Scientist: The starting design is a nanobody against a CENP-V/GFA domain-containing protein from Sphingomonadales.

Target: MGLTGGCLCGNIRYELTTDPLMCVTCHCKNCQRQAGSALSIIVGVPEGSVTVEGEVKTYNDKGDSGATVRRQFCGDCGSPVFTLVEHPPGVMFIKAGTLDDTSSLKPAFHCYTKSKQDWVELGDIPGFETVPDAL

Starting nanobody: QVQLQESGGGLVQPGGSLRLSCAASGRSEIFLISSWFRQAPGKEREFVATASWNRDSTFYADSVQGRFTVSRDNAKNTVYLQMNSLKPEDTAVYYCAIFSISEKEGFRDYWGQGTQVTVSS

This is the structural model for those sequences.
């Protein structure tokens, strides 16, 4: 049984057929706005490893580099669920807050700490001031 | 700067096996994931397999599931693709890719030059 999750209202449900490849945070302003939070926590998974029930809506966006970023969310409740990127190829990202069980998640590093809110403490997890739009 | 070199390709009969290697050399970086892709003549590059560098997470395309196995030797900075029960449709140039991060250069993906695998009777 893989990890499961969904949006706030339950209209979108998903299941991972494998364990996550990576878990990271992003502190950039776009992630703060899209998540409505001080940061976004994302879980990288192989694109073909997610089965989805329900209809996602897509906001076609561009990263700071101009690379395409597709932000997928529930049209009924607004929950952001997935982010599809051009780089790295073959990987998609899940908004970690939509997972049913987050008790074992630990980010490997923080991205875009130059935009981190001052009161957020990073602890012993390493941070990078910027990163490519891949996240 | 990281450089990747694939090896182990060749000509094999249907049902045979090959083991591809992808050796990473260059500057020390944090490797995050490794992937294998392949491209047959006249076709788009397609995903074959991926593995986390520091976790036991792997994933395979449906077309190779159960026949191909990815593994790694972290001491040698080398990733392997064991290909069993090969079929003519597995004929392609196989590419290794590694996604990494460093404080100086940020996120990087590195690609090898490719190694030819030909499966024919």
């Amino acid at each position: 049984m893989g990890l499961t999750g969904g949006c706030l209202c339950g209209n979108i449900r998903y299941e991972l057929t494998t364990d996550p490849l990576m878990c990271v945070t992003c502190h950039c302003k776009n992630c703060q706005r899209q998540a409505g939070s001080a940061l976004s926590i994302i879980v990288g998974v192989p694109e073909g490893s997610v089965t989805v029930e329900g209809e996602v809506k897509t906001y076609n966006d561009k990263g700071d580099s101009g690379a395409t970023v597709r932000r997928q969310f529930c049209g009924d409740c607004g929950s952001p669920v997935f982010t599809l990127v051009e780089h790295p190829p073959g990987v998609m990202f899940i908004k970690a807050g939509t997972l049913d069980d987050t008790s074992s998640l630990k980010p490997a590093f923080h991205c875009y700490t130059k935009s981190k809110q001052d009161w957020v403490e990073l602890g012993d997890i390493p941070g990078f001031e910027t990163v490519p739009d891949a996240l | 700067q990281v450089q990747l070199q694939e090896s182990g390709g060749g000509l094999v009969q249907p049902g045979g096996s090959l083991r591809l290697s992808c050796a990473a050399s260059g500057r020390s970086e944090i490797f995050l994931i490794s992937s294998w892709f392949r491209q047959a003549p006249g076709k788009e590059r397609e995903f074959v397999a991926t593995a986390s560098w520091n976790r036991d997470s792997t994933f395979y395309a449906d077309s190779v599931q159960g026949r191909f196995t990815v593994s790694r030797d972290n001491a040698k900075n080398t990733v392997y693709l064991q290909m069993n029960s090969l079929k003519p449709e597995d004929t392609a140039v196989y590419y290794c890719a590694i996604f990494s991060i460093s404080e100086k250069e940020g996120f990087r993906d590195y690609w090898g030059q490719g190694t030819q695998v030909t499966v024919s009777s």

Numbering each chain sequentially, how does it sit?

Colleague: Binder Leu32, Ile33 and Phe99 gather around the target's Leu21–Met22 strand. CDR2 hydrogen-bonds to target Thr18, Asp19 and Leu21, CDR3 covers a hydrophobic patch around target Phe109, and framework Phe37 and Trp111 meet target Pro89. All structures and outcomes here are computed predictions, not laboratory measurements.

Scientist: The first mutant swaps binder Ile33→Leu and Ser57→Tyr. Ile33 lies against target Leu21 and Met22, and Ser57 bonds to target Asp19's backbone. Is it predicted to bind worse than its parent, the best design so far?

Colleague: Yes, far worse, so the parent stays. No reliable pose emerges. Tyrosine may crowd serine's spot, or leucine's branching may fit poorly.

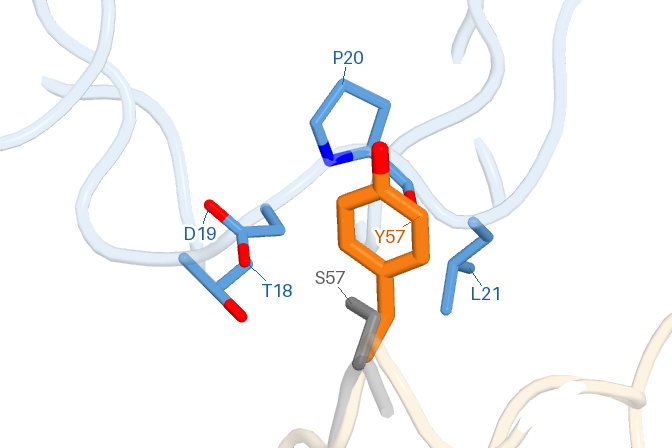
Ser57→Tyr, overlaid on the parent's pose near target Asp19 and Pro20, with the old side chain gray, the new orange and target residues blue. Only one of the repeated predictions is pictured each time, with dashes for its possible hydrogen bonds; only those that persist from model to model count as bonds in the text.

Scientist: Phe59 covers target Thr18, Pro46, Gly48 and Ser49, while Ser102 grazes target Phe128. Are Phe59→Ile and Ser102→Tyr expected to increase affinity?

Colleague: No, a large decrease is expected, and both are dropped. The docking is uncertain, but isoleucine plausibly covers that surface less well than a flat ring.

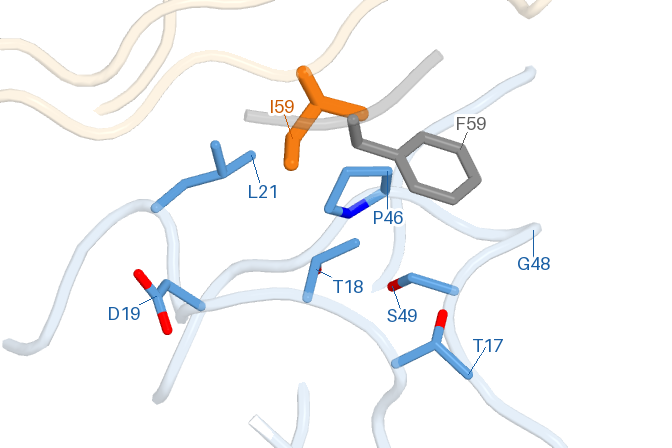
Phe59→Ile near target Thr18, Pro46, Gly48 and Ser49.

Scientist: Take Ile33→Thr, beside target Leu21 and Met22, with Gly106→Thr, where glycine brushes target Pro132. Stronger or weaker predicted binding?

Colleague: Weaker, so neither stays. The pose shifts, Thr33 keeps Leu21 but loses Met22, and Thr106 only skims target Gly63. A smaller, polar residue probably suits that greasy strand less well.

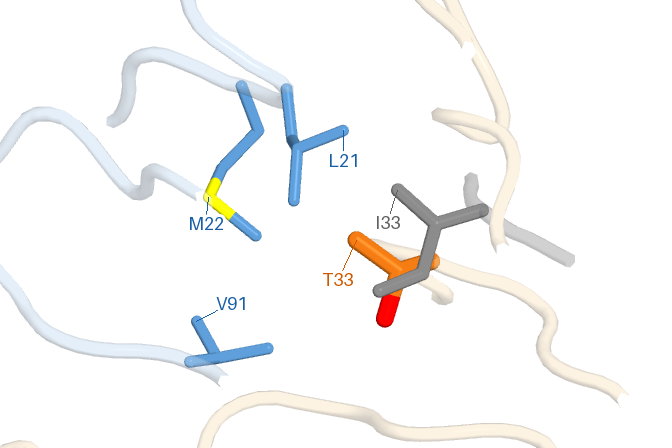
Ile33→Thr near target Leu21, Met22 and Val91.

Scientist: Ser52 bonds to target Leu21's backbone, Glu103 rests on target Phe128, and Arg108 grazes target His87. True or false: Ser52→Ile, Glu103→Leu and Arg108→Ser together strengthen modelled binding.

Colleague: False, it gets much weaker, with no dependable pose, and the parent stands. Isoleucine lacks serine's hydroxyl for that backbone bond, though any of the three could be responsible.

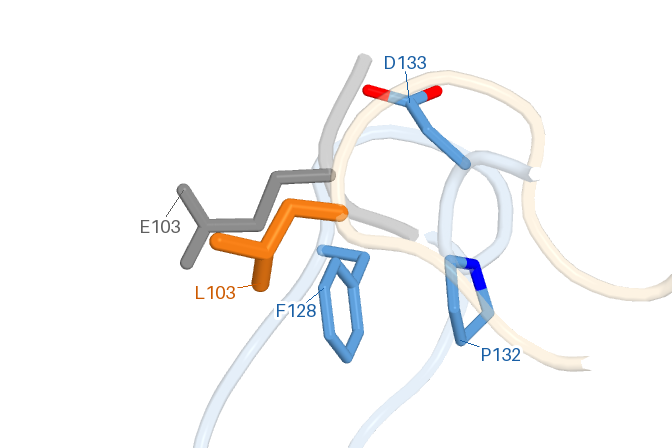
Glu103→Leu near target Phe128, Pro132 and Asp133.

Scientist: Ser57 holds target Asp19, and Phe107 contacts target Phe109, Cys111, Val131, Pro132 and Leu135. Does predicted binding rise after Ser57→Gly and Phe107→Asn?

Colleague: No, it falls, and both are discarded. The pose is unresolved. Asparagine is likely a poor partner for that hydrophobic patch, and glycine gives up a hydroxyl.

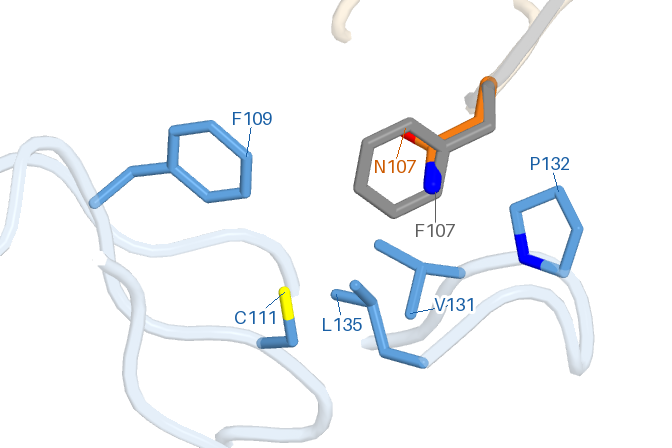
Phe107→Asn, overlaid on the parent's pose near target Phe109, Cys111 and Val131.

Scientist: Now Ile33→His with Ser57→Tyr, at the contacts with target Leu21, Met22 and Asp19. Is this mutant predicted to be worse than the parent?

Colleague: Yes, by a wide margin, so nothing changes. It finds no convincing placement. Histidine brings polarity to a nonpolar site, but tyrosine, shared with the first mutant, could also explain it.

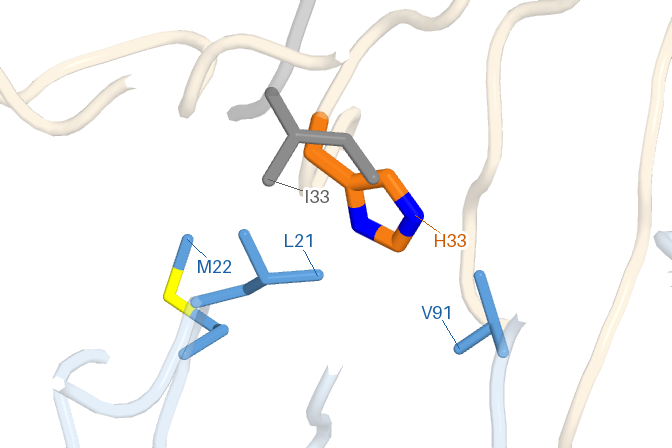
Ile33→His near target Leu21, Met22 and Val91.

Scientist: Should we expect higher affinity from Phe59→Gln and Ser102→Thr, replacing the ring over target Pro46 and the serine near target Phe128?

Colleague: No, a steep drop is expected, and we keep the parent. Again the pose is uncertain. Since serine to threonine is a mild change, I suspect the lost ring.

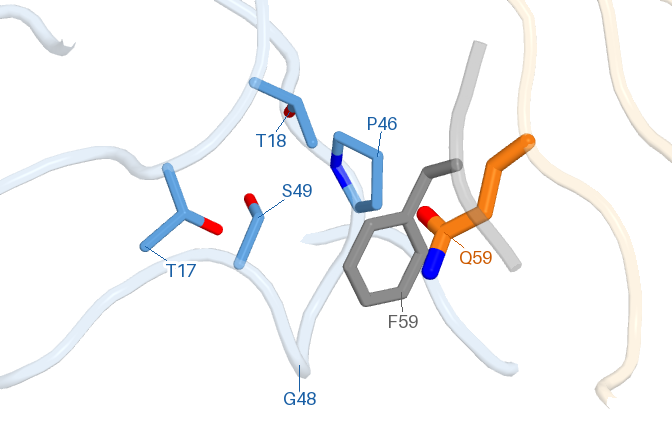
Phe59→Gln near target Thr18, Pro46, Gly48 and Ser49.

Scientist: Arg55 only grazes target Pro20 and Leu21, and binder Asp109 sits against target His87. With Arg55→Tyr and Asp109→Thr, is modelled binding stronger or weaker?

Colleague: Stronger, and this becomes the parent. Tyr55 settles on target Leu21 and Met22, while Thr109 lightly touches target His87, Pro88 and Pro89. A ring probably suits the nonpolar strand better than a charge, though the swaps share the credit.

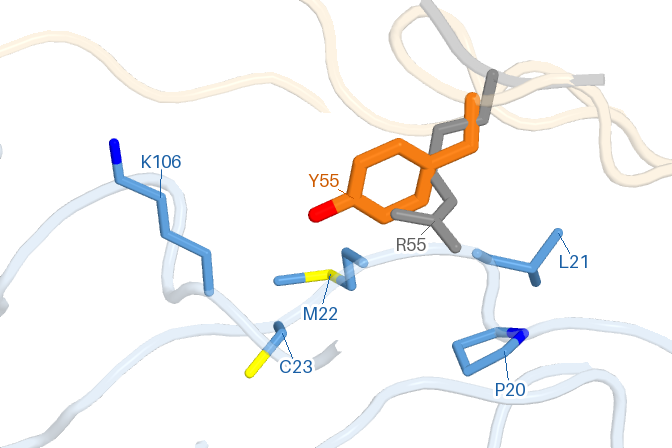
Arg55→Tyr near target Pro20, Leu21, Met22 and Lys106.

Scientist: Tyr55 now lies on target Leu21 and Met22, and Glu103 on target Phe128. True or false: Tyr55→Phe with Glu103→Asp improves predicted binding.

Colleague: False, it weakens, so both are dropped. The new residues keep the same partners, leaving the contacts no clear explanation. The missing hydroxyl or the shorter acid might matter.

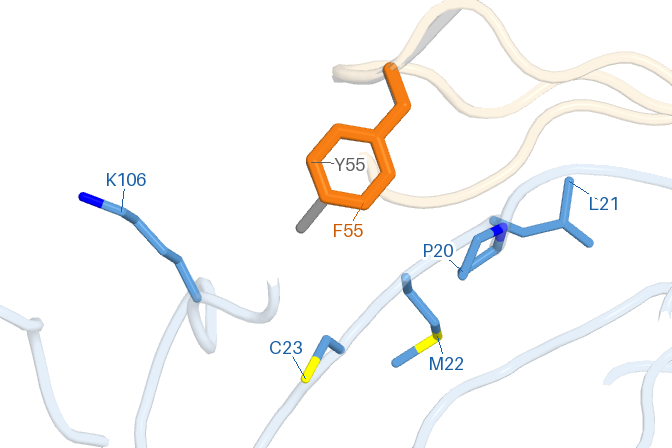
Tyr55→Phe near target Leu21, Met22, Cys23 and Lys106.

Scientist: Ile30 contacts target Phe128, and Asn54 has no steady partner. Does computed binding rise after Ile30→Tyr and Asn54→Leu?

Colleague: Yes, it rises, and both carry forward. Tyr30 makes no lasting contact, but Leu54 reaches target Met22 and Ala108. Extending the hydrophobic cover there seems the likelier cause.

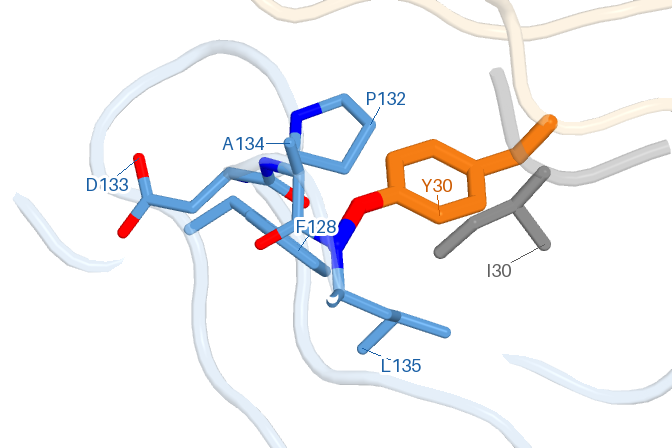
Ile30→Tyr near target Phe128 and Pro132 through Leu135.

Scientist: In this parent, Tyr30 is free, while Tyr55 covers target Pro20, Leu21 and Met22 and bonds to target Lys106's backbone. Is the Tyr30→Ile, Tyr55→Arg mutant predicted to bind worse?

Colleague: Yes, much worse, so the parent remains. The pose moves, with Ile30 meeting target Phe109, Cys111, Tyr112 and Val131. Arg55 bonds to Pro20's backbone and keeps Leu21, but both it and binder Phe99 lose Met22. That suggests the tyrosine at 55 helps seat the nanobody.

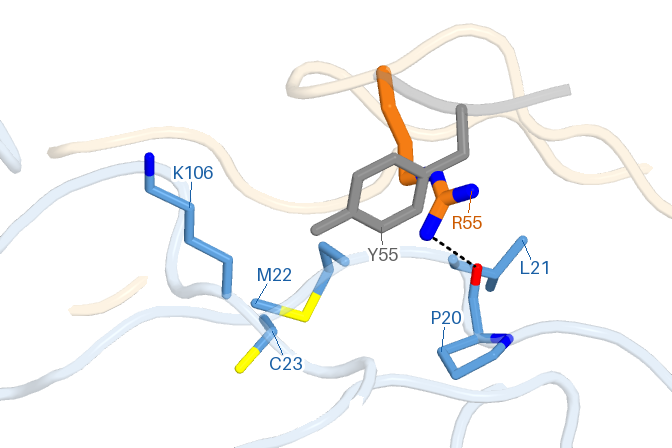
Tyr55→Arg near target Pro20, Leu21, Met22 and Lys106.

Scientist: Ser57 now touches target Asp19 and bonds to target Pro20's backbone, while Glu103 has no steady contact. Are Ser57→Met and Glu103→Ile expected to raise affinity?

Colleague: No, a decrease is expected, and neither is kept. Met57 touches target Asp19, Leu21 and Pro46 without the hydrogen bond, and Ile103 skims target Thr130. Binder Thr58 loses its bond to target Thr18, and Ile101 leaves target Phe109. The added bulk may disturb neighboring contacts.

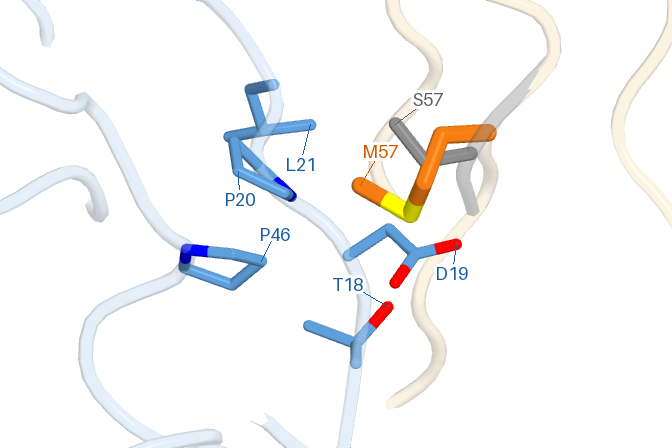
Ser57→Met near target Asp19, Pro20, Leu21 and Pro46.

Scientist: Consider Tyr30→Ile, Ile101→Val and Glu103→Ser. Of the old residues, only Ile101 has a steady partner, target Phe109. Stronger or weaker in the prediction?

Colleague: Stronger, making this the parent. Ile30 lies along target Pro132 through Leu135, Val101 meets target Val131 and Pro132, and Ser103 bonds to target Asp133 through both backbone and side chain. Smaller residues may let the target's tail approach, and serine avoids placing one acid near another. No single swap can be credited.

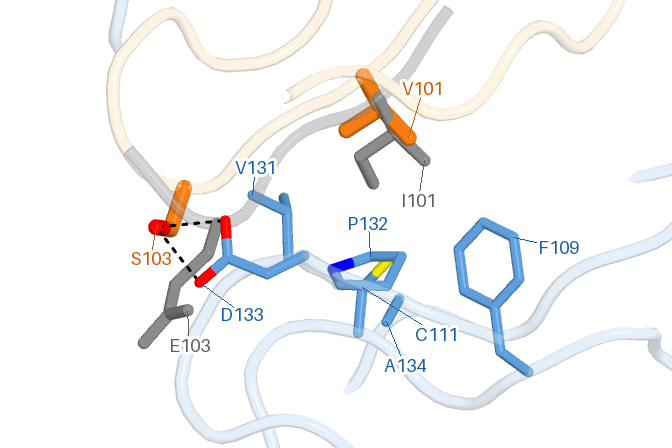
Glu103→Ser and Ile101→Val near target Phe109, Val131, Pro132 and Asp133.

Scientist: Phe59 still spans target Thr18, Pro46, Gly48 and Ser49, Phe99 contacts target Met22 and Pro88, and Ser103 holds target Asp133. True or false: Phe59→Leu, Phe99→Met and Ser103→Leu strengthen predicted binding.

Colleague: False, it weakens sharply, and all are dropped. No trustworthy pose forms. Removing two rings and a hydroxyl may cost too much packing and bonding at once.

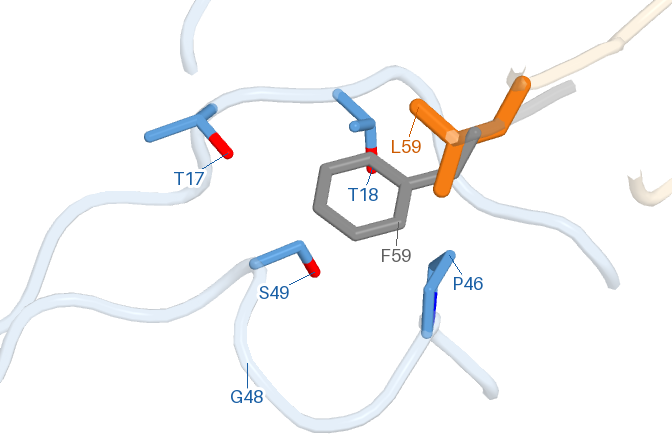
Phe59→Leu near target Thr18, Pro46, Gly48 and Ser49.

Scientist: Leu32 rests on target Phe109, and Gly106 brushes target Val131. Does modelled binding rise with Leu32→Met and Gly106→Asn?

Colleague: No, it falls a long way, and the parent holds. The pose shifts, Met32 only grazes target Met22, and Asn106 has no stable contact. Leucine's shape may fit Phe109 better, or the loop may need glycine's flexibility.

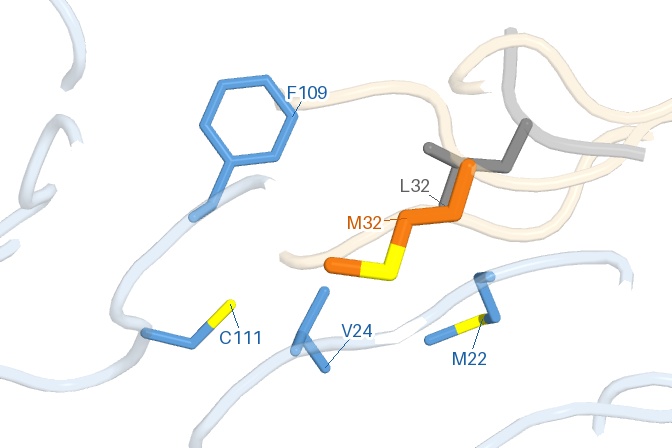
Leu32→Met near target Met22, Val24, Phe109 and Cys111.

Scientist: Which design is best overall?

Colleague: The one carrying Asn54→Leu, Arg55→Tyr, Ile101→Val, Glu103→Ser and Asp109→Thr, with Ile30 restored. It is predicted to bind far better than the start, with a confidently modelled interface.

Final nanobody: QVQLQESGGGLVQPGGSLRLSCAASGRSEIFLISSWFRQAPGKEREFVATASWLYDSTFYADSVQGRFTVSRDNAKNTVYLQMNSLKPEDTAVYYCAIFSVSSKEGFRTYWGQGTQVTVSS

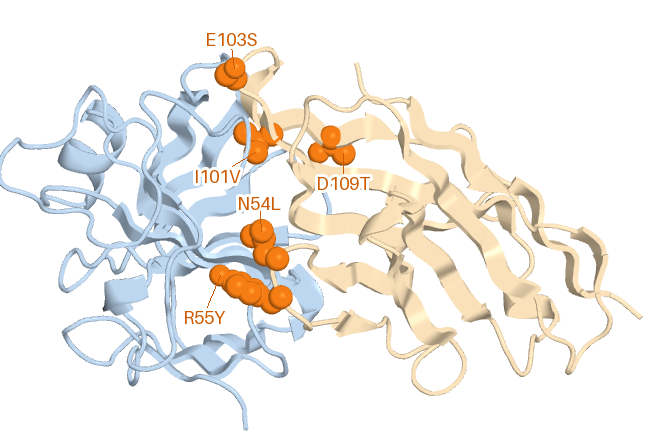
The whole final complex, target pale blue and binder pale orange, with side chains that differ from the start as orange spheres.

Scientist: What does this target want from a binder?

Colleague: The predictions favor hydrophobic cover of target Leu21 and Met22, chiefly from binder Ile33, Leu54, Tyr55 and Phe99. Tyr55 also bonds to the backbone of target Cys23 and Lys106. They favor small polar residues along the target's backbone from Thr18 to Leu21, namely Ser52, Ser57 and Thr58, with an aromatic Phe59 over target Pro46.

Binder Leu32 and Phe107 cover target Phe109, while Phe37, Thr109 and Trp111 meet target Pro89. The target's tail appears to suit compact hydrophobic residues at 30 and 101, and serine at 103 for Asp133.

The predictions argue against losing the rings at 55, 59, 99 or 107, replacing Leu32, Ile33 or Gly106, changing the serines at 52 and 57, or putting a bulky hydrophobic residue at 103. Every mutant combines swaps, so each single-position preference remains an inference.